User: The target is a bacterial transcriptional regulator of the ArsR family: MPSKQKRSGPSPGPAACCPPETPDALDRLAAAVEDPAADEELATFAKALGHPVRVRILRMLASKDARMCCHIVDELPLAQSTVSEHLRILRTAGLVQVNETGLRAAYCIVPSALKRLKALLGAM
The starting binder is a 66-residue minibinder: GDEEDDDDDDELFEYLVTVFEFLIDLGPGKSLPRALARFYRIVSKRSSKRAKRIRKKAKKLYKKLQ

Backbone model:
């Protein structure tokens, strides 16, 4: 990362992208999967994943390249506004979260959402 | 077309098979093969042309887990 760093800055790392899971997130994993609200939740996740660009975004964020969380907008051959719209859809569905404390917005997958999604699929 | 709007149901099933594909790529764990087998049986009860494509994809994903 050339340019305007005035001091030796920290490398972007996995800890900078993905905050640790909270006790509240773990409690949400225990929520009922036979509730009618759970069917609506599954449909919301499925609709958010029902676009090739959003699947690609999620695969890129799930990669082991820790730098991806800060570079997702630059790494797609799409207009920035288009990528931002897809990220907003994924955030609204609860699949992605954003950390805006650094120089760039950093996006990462919500781990409890993946676990929840597996539980909802298992209850089908 | 069919008597009912199968596109809405098939669209949901296409979304769901995409969810399975994504989760399998991340690491399916032990619970996803059984869930995928159940999904395959649900889609197998449908006769539309789109449902046939979805079944093929689900079967391909299941073989990947074996």
């Amino acid at each position: 990362m050339p340019s305007k760093q005035k001091r030796s800055g920290p490398s972007p790392g996995p800890a900078a992208c993905c905050p640790p899971e909270t006790p509240d997130a773990l409690d949400r994993l225990a929520a009922a999967v036979e509730d009618p609200a759970a069917d609506e939740e599954l449909a919301t996740f499925a609709k958010a994943l029902g676009h090739p660009v959003r699947v690609r975004i999620l695969r890129m964020l799930a990669s082991k390249d820790a730098r991806m969380c800060c570079h997702i907008v630059d790494e797609l051959p799409l207009a920035q506004s288009t990528v931002s719209e897809h990220l907003r859809i994924l955030r609204t569905a609860g699949l992605v979260q954003v950390n805006e404390t650094g120089l760039r917005a950093a996006y990462c997958i919500v781990p409890s959402a993946l676990k929840r999604l597996k539980a909802l699929l298992g209850a089908m | 077309g069919d008597e009912e709007d199968d596109d809405d149901d098939d669209e949901l099933f296409e979304y769901l098979v995409t969810v399975f594909e994504f989760l399998i790529d991340l690491g399916p764990g032990k619970s996803l093969p059984r869930a995928l087998a159940r999904f395959y049986r649900i889609v197998s009860k449908r006769s539309s042309k789109r449902a046939k494509r979805i079944r093929k994809k689900a079967k391909k994903l299941y073989k990947k887990l074996q």
How does it sit on the target?

Model: Its first helix lies along a largely hydrophobic surface. Binder Tyr15, Leu16 and Val19 gather around target Ala46, while Phe22 nestles among target Leu49, Leu58, Arg59 and Leu114. Binder Phe20, Leu23 and Leu26 cover the target's C-terminal helix, and Asp25 forms a salt bridge with target Arg59. From the second helix, Arg38 hydrogen-bonds to the target's backbone at Gly122 and Met124. Every structure and outcome here is a computed prediction, not an experimental measurement.

User: What happens with F20Y + F22L + L26V + R38E?

Model: It ranks far worse than the start, and no reliable pose emerges. The changes add a hydroxyl near target Leu121, shrink the side chains facing Leu114, and replace Arg38's hydrogen-bond donors with an acid. Any of these could be responsible.

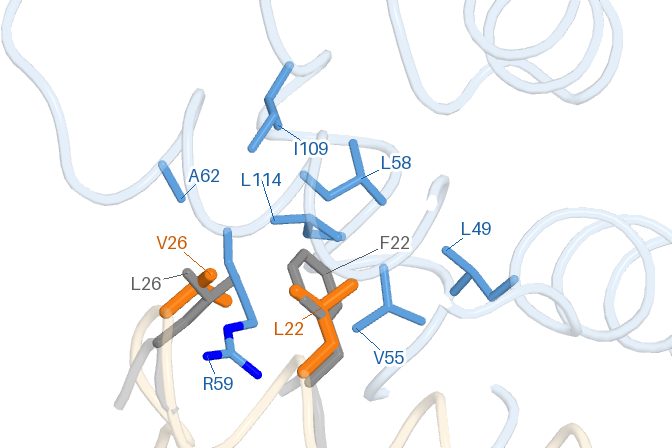
F22L and L26V near target Leu49, Leu58, Arg59 and Leu114, with old side chains gray, new ones orange and target residues blue. In every panel, a dashed line is a polar contact in that particular model; the discussion ignores those that don't recur across predictions.

User: And V19K alone?

Model: Predicted binding is much weaker, and the binder's placement becomes uncertain. Val19 rests against target Ala46, Leu49 and Leu117, where a long, charged lysine probably finds neither room nor a polar partner.

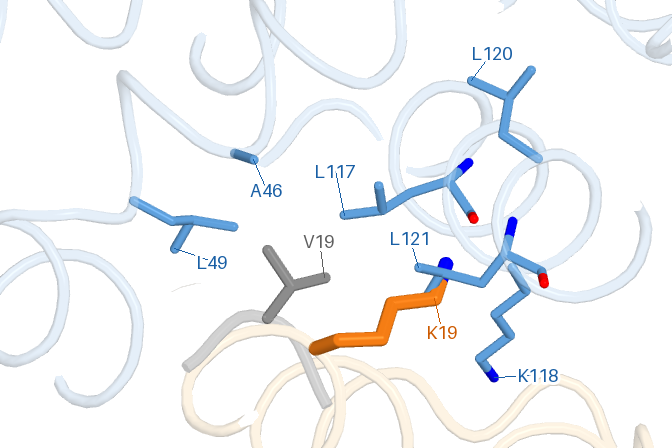
V19K overlaid on the earlier pose, near target Ala46, Leu49 and Leu117.

User: How does F22S + L23M + L26Y + R38E fare?

Model: The calculation strongly disfavors it and gives no dependable arrangement. Serine would leave most of Phe22's space empty, but the contacts of binder Leu23, Leu26 and Arg38 are also at stake, so the cause is unresolved.

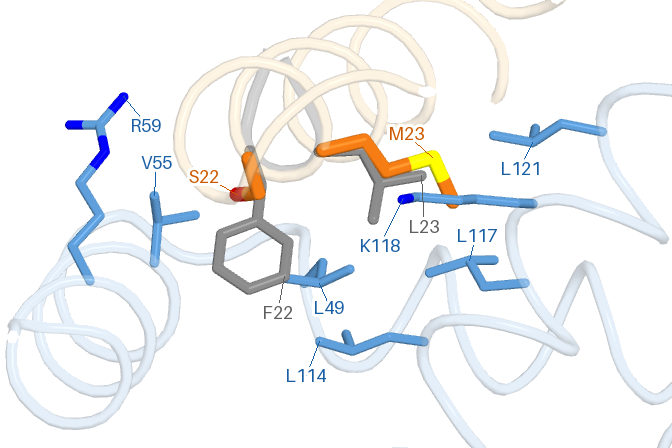
L23M and F22S overlaid on the earlier pose, near target Leu49, Arg59, Leu114 and Leu117.

User: What about V19F?

Model: It is a far poorer predicted binder, with no convincing pose. Phenylalanine is hydrophobic like valine, which suggests that the trouble is size: the gap beside target Ala46 and Leu49 seems too tight for a ring.

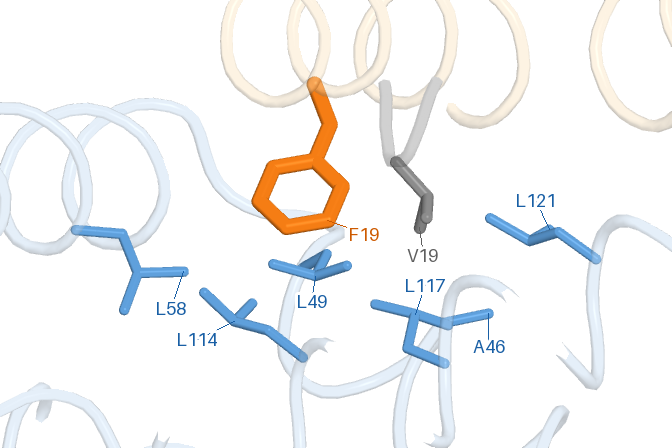
V19F near target Ala46, Leu49 and Leu117.

User: What does T18V + F20L + F22I + F39Y do?

Model: It underperforms badly in silico, leaving the interface undefined. Binder Thr18 only grazes the target, but Phe20 and Phe22 lose rings that meet target leucines, and Phe39 gains a hydroxyl near target Met124. Poorer packing is plausible, though no change is isolated.

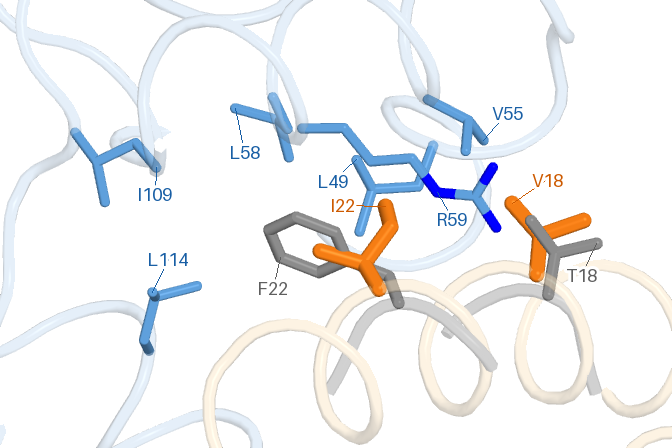
F22I and T18V near target Leu49, Val55, Leu58 and Leu114.

User: And Y15Q + L23V + P28Q + L32M?

Model: It ranks about level with the start, which remains the best design so far. Gln15 keeps tyrosine's contacts with target Ala46 and Lys47 but loses Gly50. Val23 trades target Lys118 for Leu121, Met32 settles against both, and Gln28 stays peripheral. Binder Ala35 gains target Gly122, while Gly27 loses its backbone hydrogen bond to Lys118. Gains and losses may cancel.

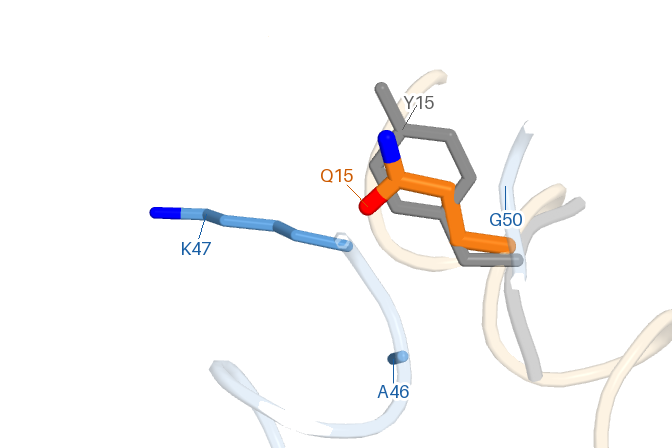
Y15Q near target Ala46, Lys47 and Gly50.

User: What comes of F22E?

Model: Predicted binding is far weaker, and no trustworthy pose remains. Although target Arg59 is close, Phe22's other neighbors are leucines. Glutamate likely gives up the ring's packing and pays heavily to bury its charge.

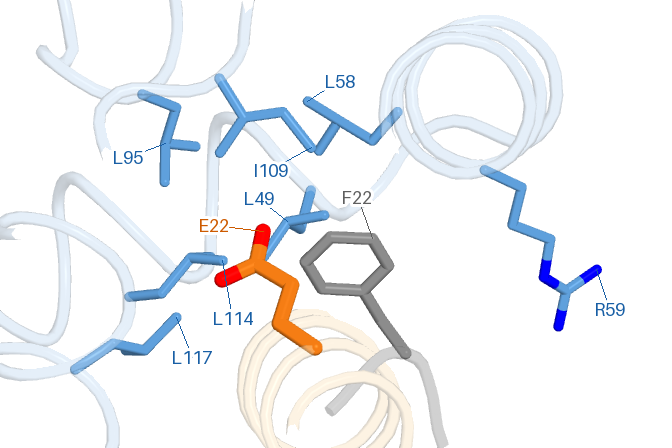
F22E overlaid on the earlier pose, near target Leu49, Leu58, Arg59 and Leu114.

User: How about Y15S + V19W + D25Q + I42W?

Model: It ranks far worse, without a settled binding position. Tryptophan at 19 fits the suspected crowding there. However, Ser15 also offers less surface and Gln25 cannot form the salt bridge to target Arg59. Binder Ile42 has no consistent target contact to lose.

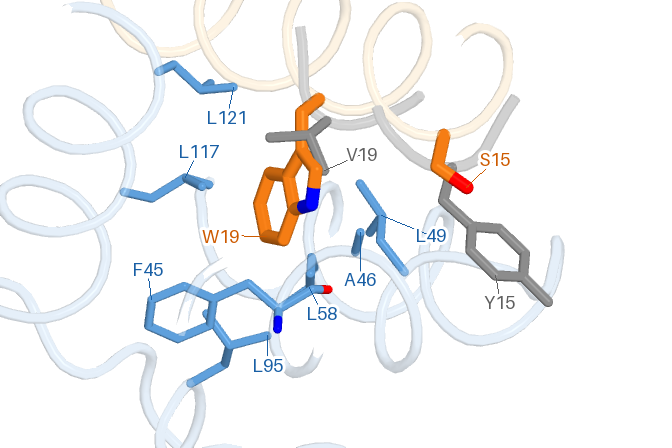
V19W and Y15S near target Phe45, Ala46, Leu49 and Leu117.

User: What does L12Y do?

Model: It is favored by the calculation and becomes the best design so far. Leu12, on the binder's first helix, makes no lasting target contact, whereas tyrosine reaches target Ala43 and Ala46. Their small side chains probably leave a flat patch for the ring to cover.

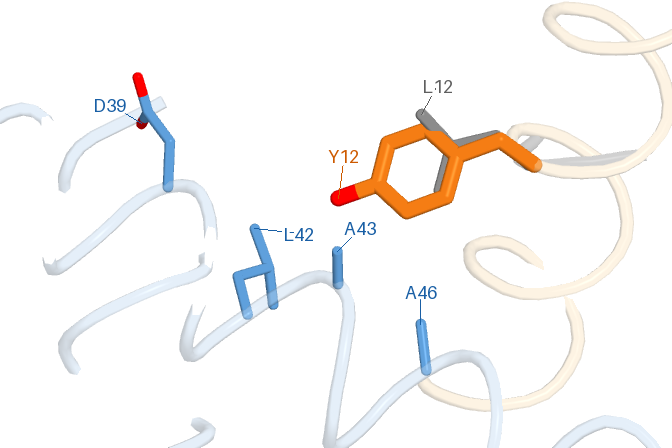
L12Y near target Asp39, Leu42, Ala43 and Ala46.

User: With Tyr12 in place, what about E14R + Y15N + T18I + V19S?

Model: It outperforms the L12Y design in silico, so these changes carry forward too. Arg14 hydrogen-bonds to the backbone of target Gly50, where glutamate had no steady contact. Asn15 keeps target Ala46 and Lys47, Ile18 takes over the contact with Gly50, and Ser19 only brushes the surface that valine pressed against. Binder Leu16, Leu32 and Ala35 gain contacts with target Met124, Lys118 and Gly122, respectively. Smaller residues at 15 and 19 may let the binder reseat, but the credit belongs to the group.

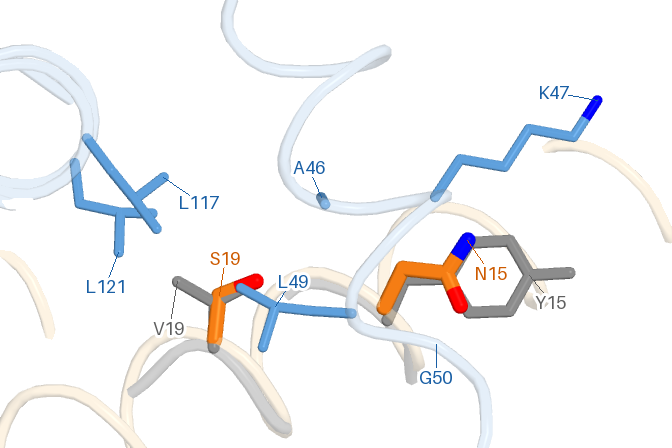
Y15N and V19S near target Ala46, Lys47, Leu49 and Gly50.

User: Building on that, how does Y12L + R14Q + F22L + D25L do?

Model: It ranks far below the best design so far, and its pose is unreliable. It removes the tyrosine on target Ala43, the arginine bonded to Gly50, the ring among the leucines and the acid paired with Arg59. Their separate costs are unknown.

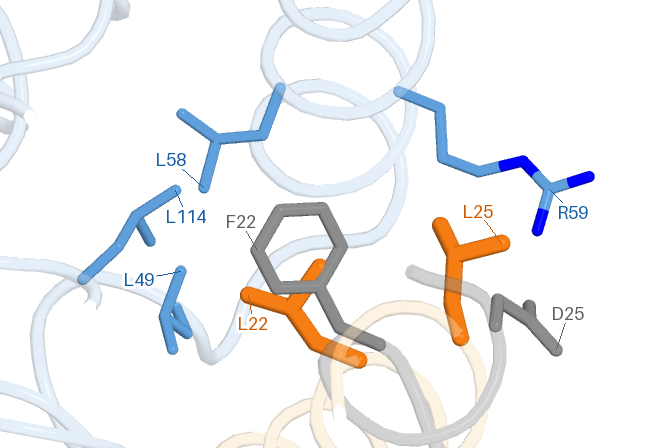
F22L and D25L near target Leu49, Leu58, Arg59 and Leu114.

User: And N15M?

Model: The calculation heavily disfavors it and cannot place the binder with confidence. Asn15 lies against target Ala46 and Lys47. A flexible, nonpolar side chain may suit this spot less than one with a polar tip, though the contacts don't explain so large a drop.

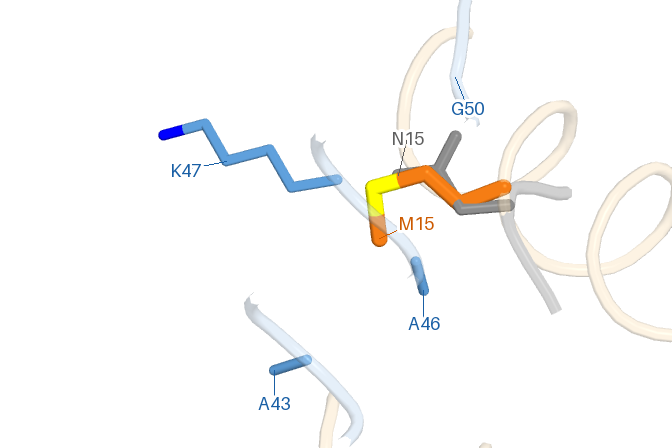
N15M near target Ala43, Ala46, Lys47 and Gly50.

User: What happens with D25E?

Model: Predicted binding is essentially unchanged, so Asp25 stays. The longer acid keeps the salt bridge to target Arg59, suggesting some latitude in length. Binder Phe39 picks up target Met124, while Phe22 loses Leu114 and Ala35 loses Gly122.

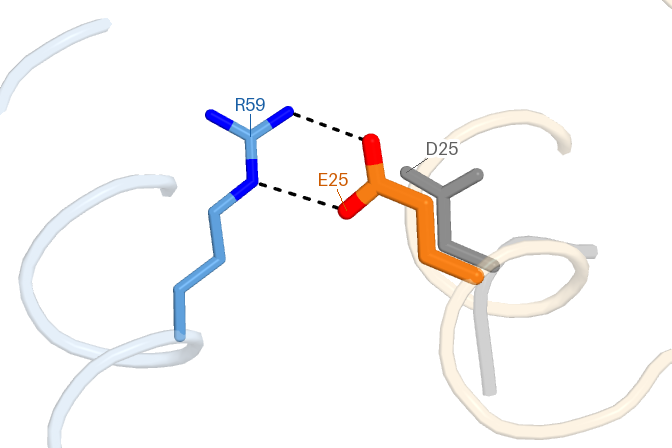
D25E beside target Arg59.

User: What about L26R?

Model: It is a much poorer predicted binder, with no credible pose. By now Leu26 only skims target Ala62 and Leu114, so lost packing explains little. A positive charge may be unwelcome near target Leu114 and the basic residues that follow it.

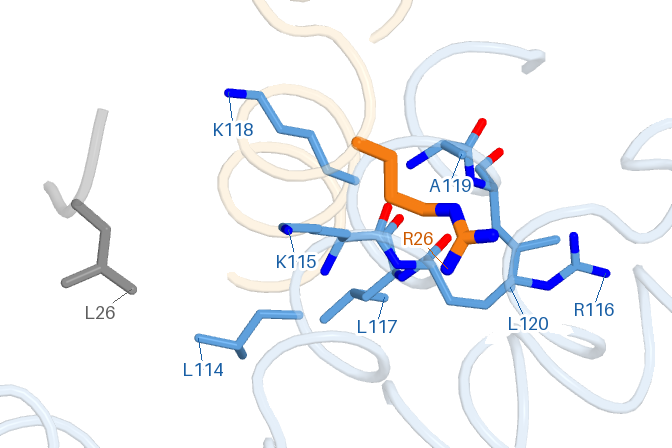
L26R overlaid on the earlier pose, near target Leu114, Lys115, Arg116 and Lys118.

User: How does N15L compare?

Model: It ranks worse than the best design so far, though less severely than N15M. Leucine still touches target Ala46 and Lys47, but binder Arg14 loses its hydrogen bond to Gly50. Asparagine may help position that neighbor.

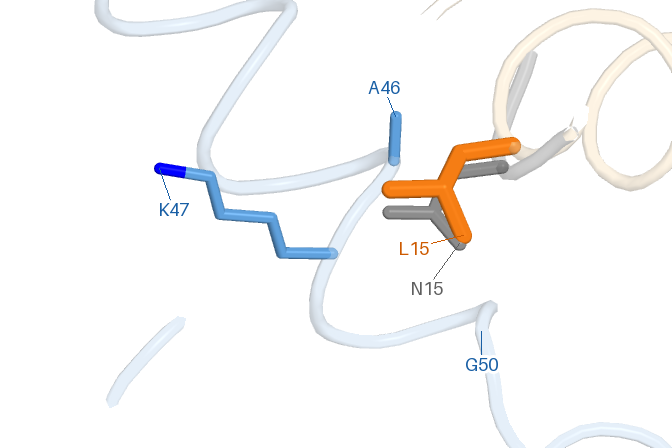
N15L near target Ala46, Lys47 and Gly50.

User: And Y12N + F20Y + E21R + F22Y?

Model: Predicted binding is far weaker, with the interface unresolved. The ring on target Ala43 goes, binder position 21 turns positive at the fringe of target Arg59, and both phenylalanines gain hydroxyls in hydrophobic surroundings. Each is a possible cause.

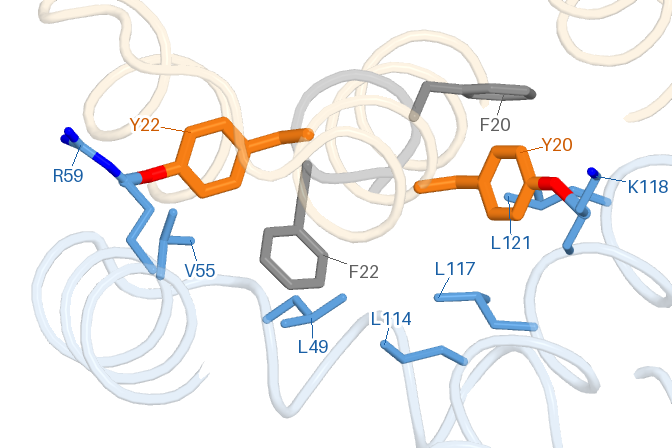
F22Y and F20Y near target Leu49, Arg59, Leu114 and Leu121.

User: Which design is best overall?

Model: The one carrying L12Y + E14R + Y15N + T18I + V19S ranks far better than the start and has a confidently predicted interface: GDEEDDDDDDEYFRNLVISFEFLIDLGPGKSLPRALARFYRIVSKRSSKRAKRIRKKAKKLYKKLQ

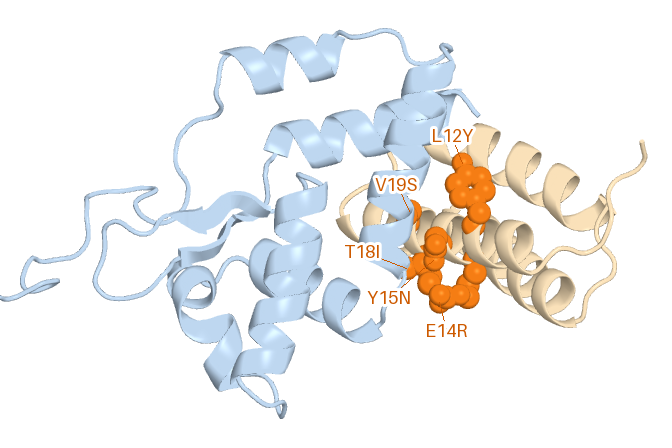
The whole final complex, with the target pale blue, the binder pale orange and side chains that differ from the start as orange spheres.

User: So what does this target want from a binder?

Model: The predictions favor a hydrophobic core, with binder Phe22 among target Leu49, Leu58 and Leu114, and Leu16, Phe20 and Leu23 beside it. Every design replacing Phe22 ranks far worse, though only glutamate is tested alone. Tyrosine at 12 extends the interface onto target Ala43.

Around that core, the favored design has an acid at 25 for target Arg59, Ile18 against Gly50, and Arg14 and Arg38 bonding to the target's backbone, although neither arginine's contribution is isolated.

The calculation prefers a small residue at 19, such as valine or serine, and asparagine over leucine or methionine at 15. It argues against bulk at 19, and against glutamate at 22 or arginine at 26.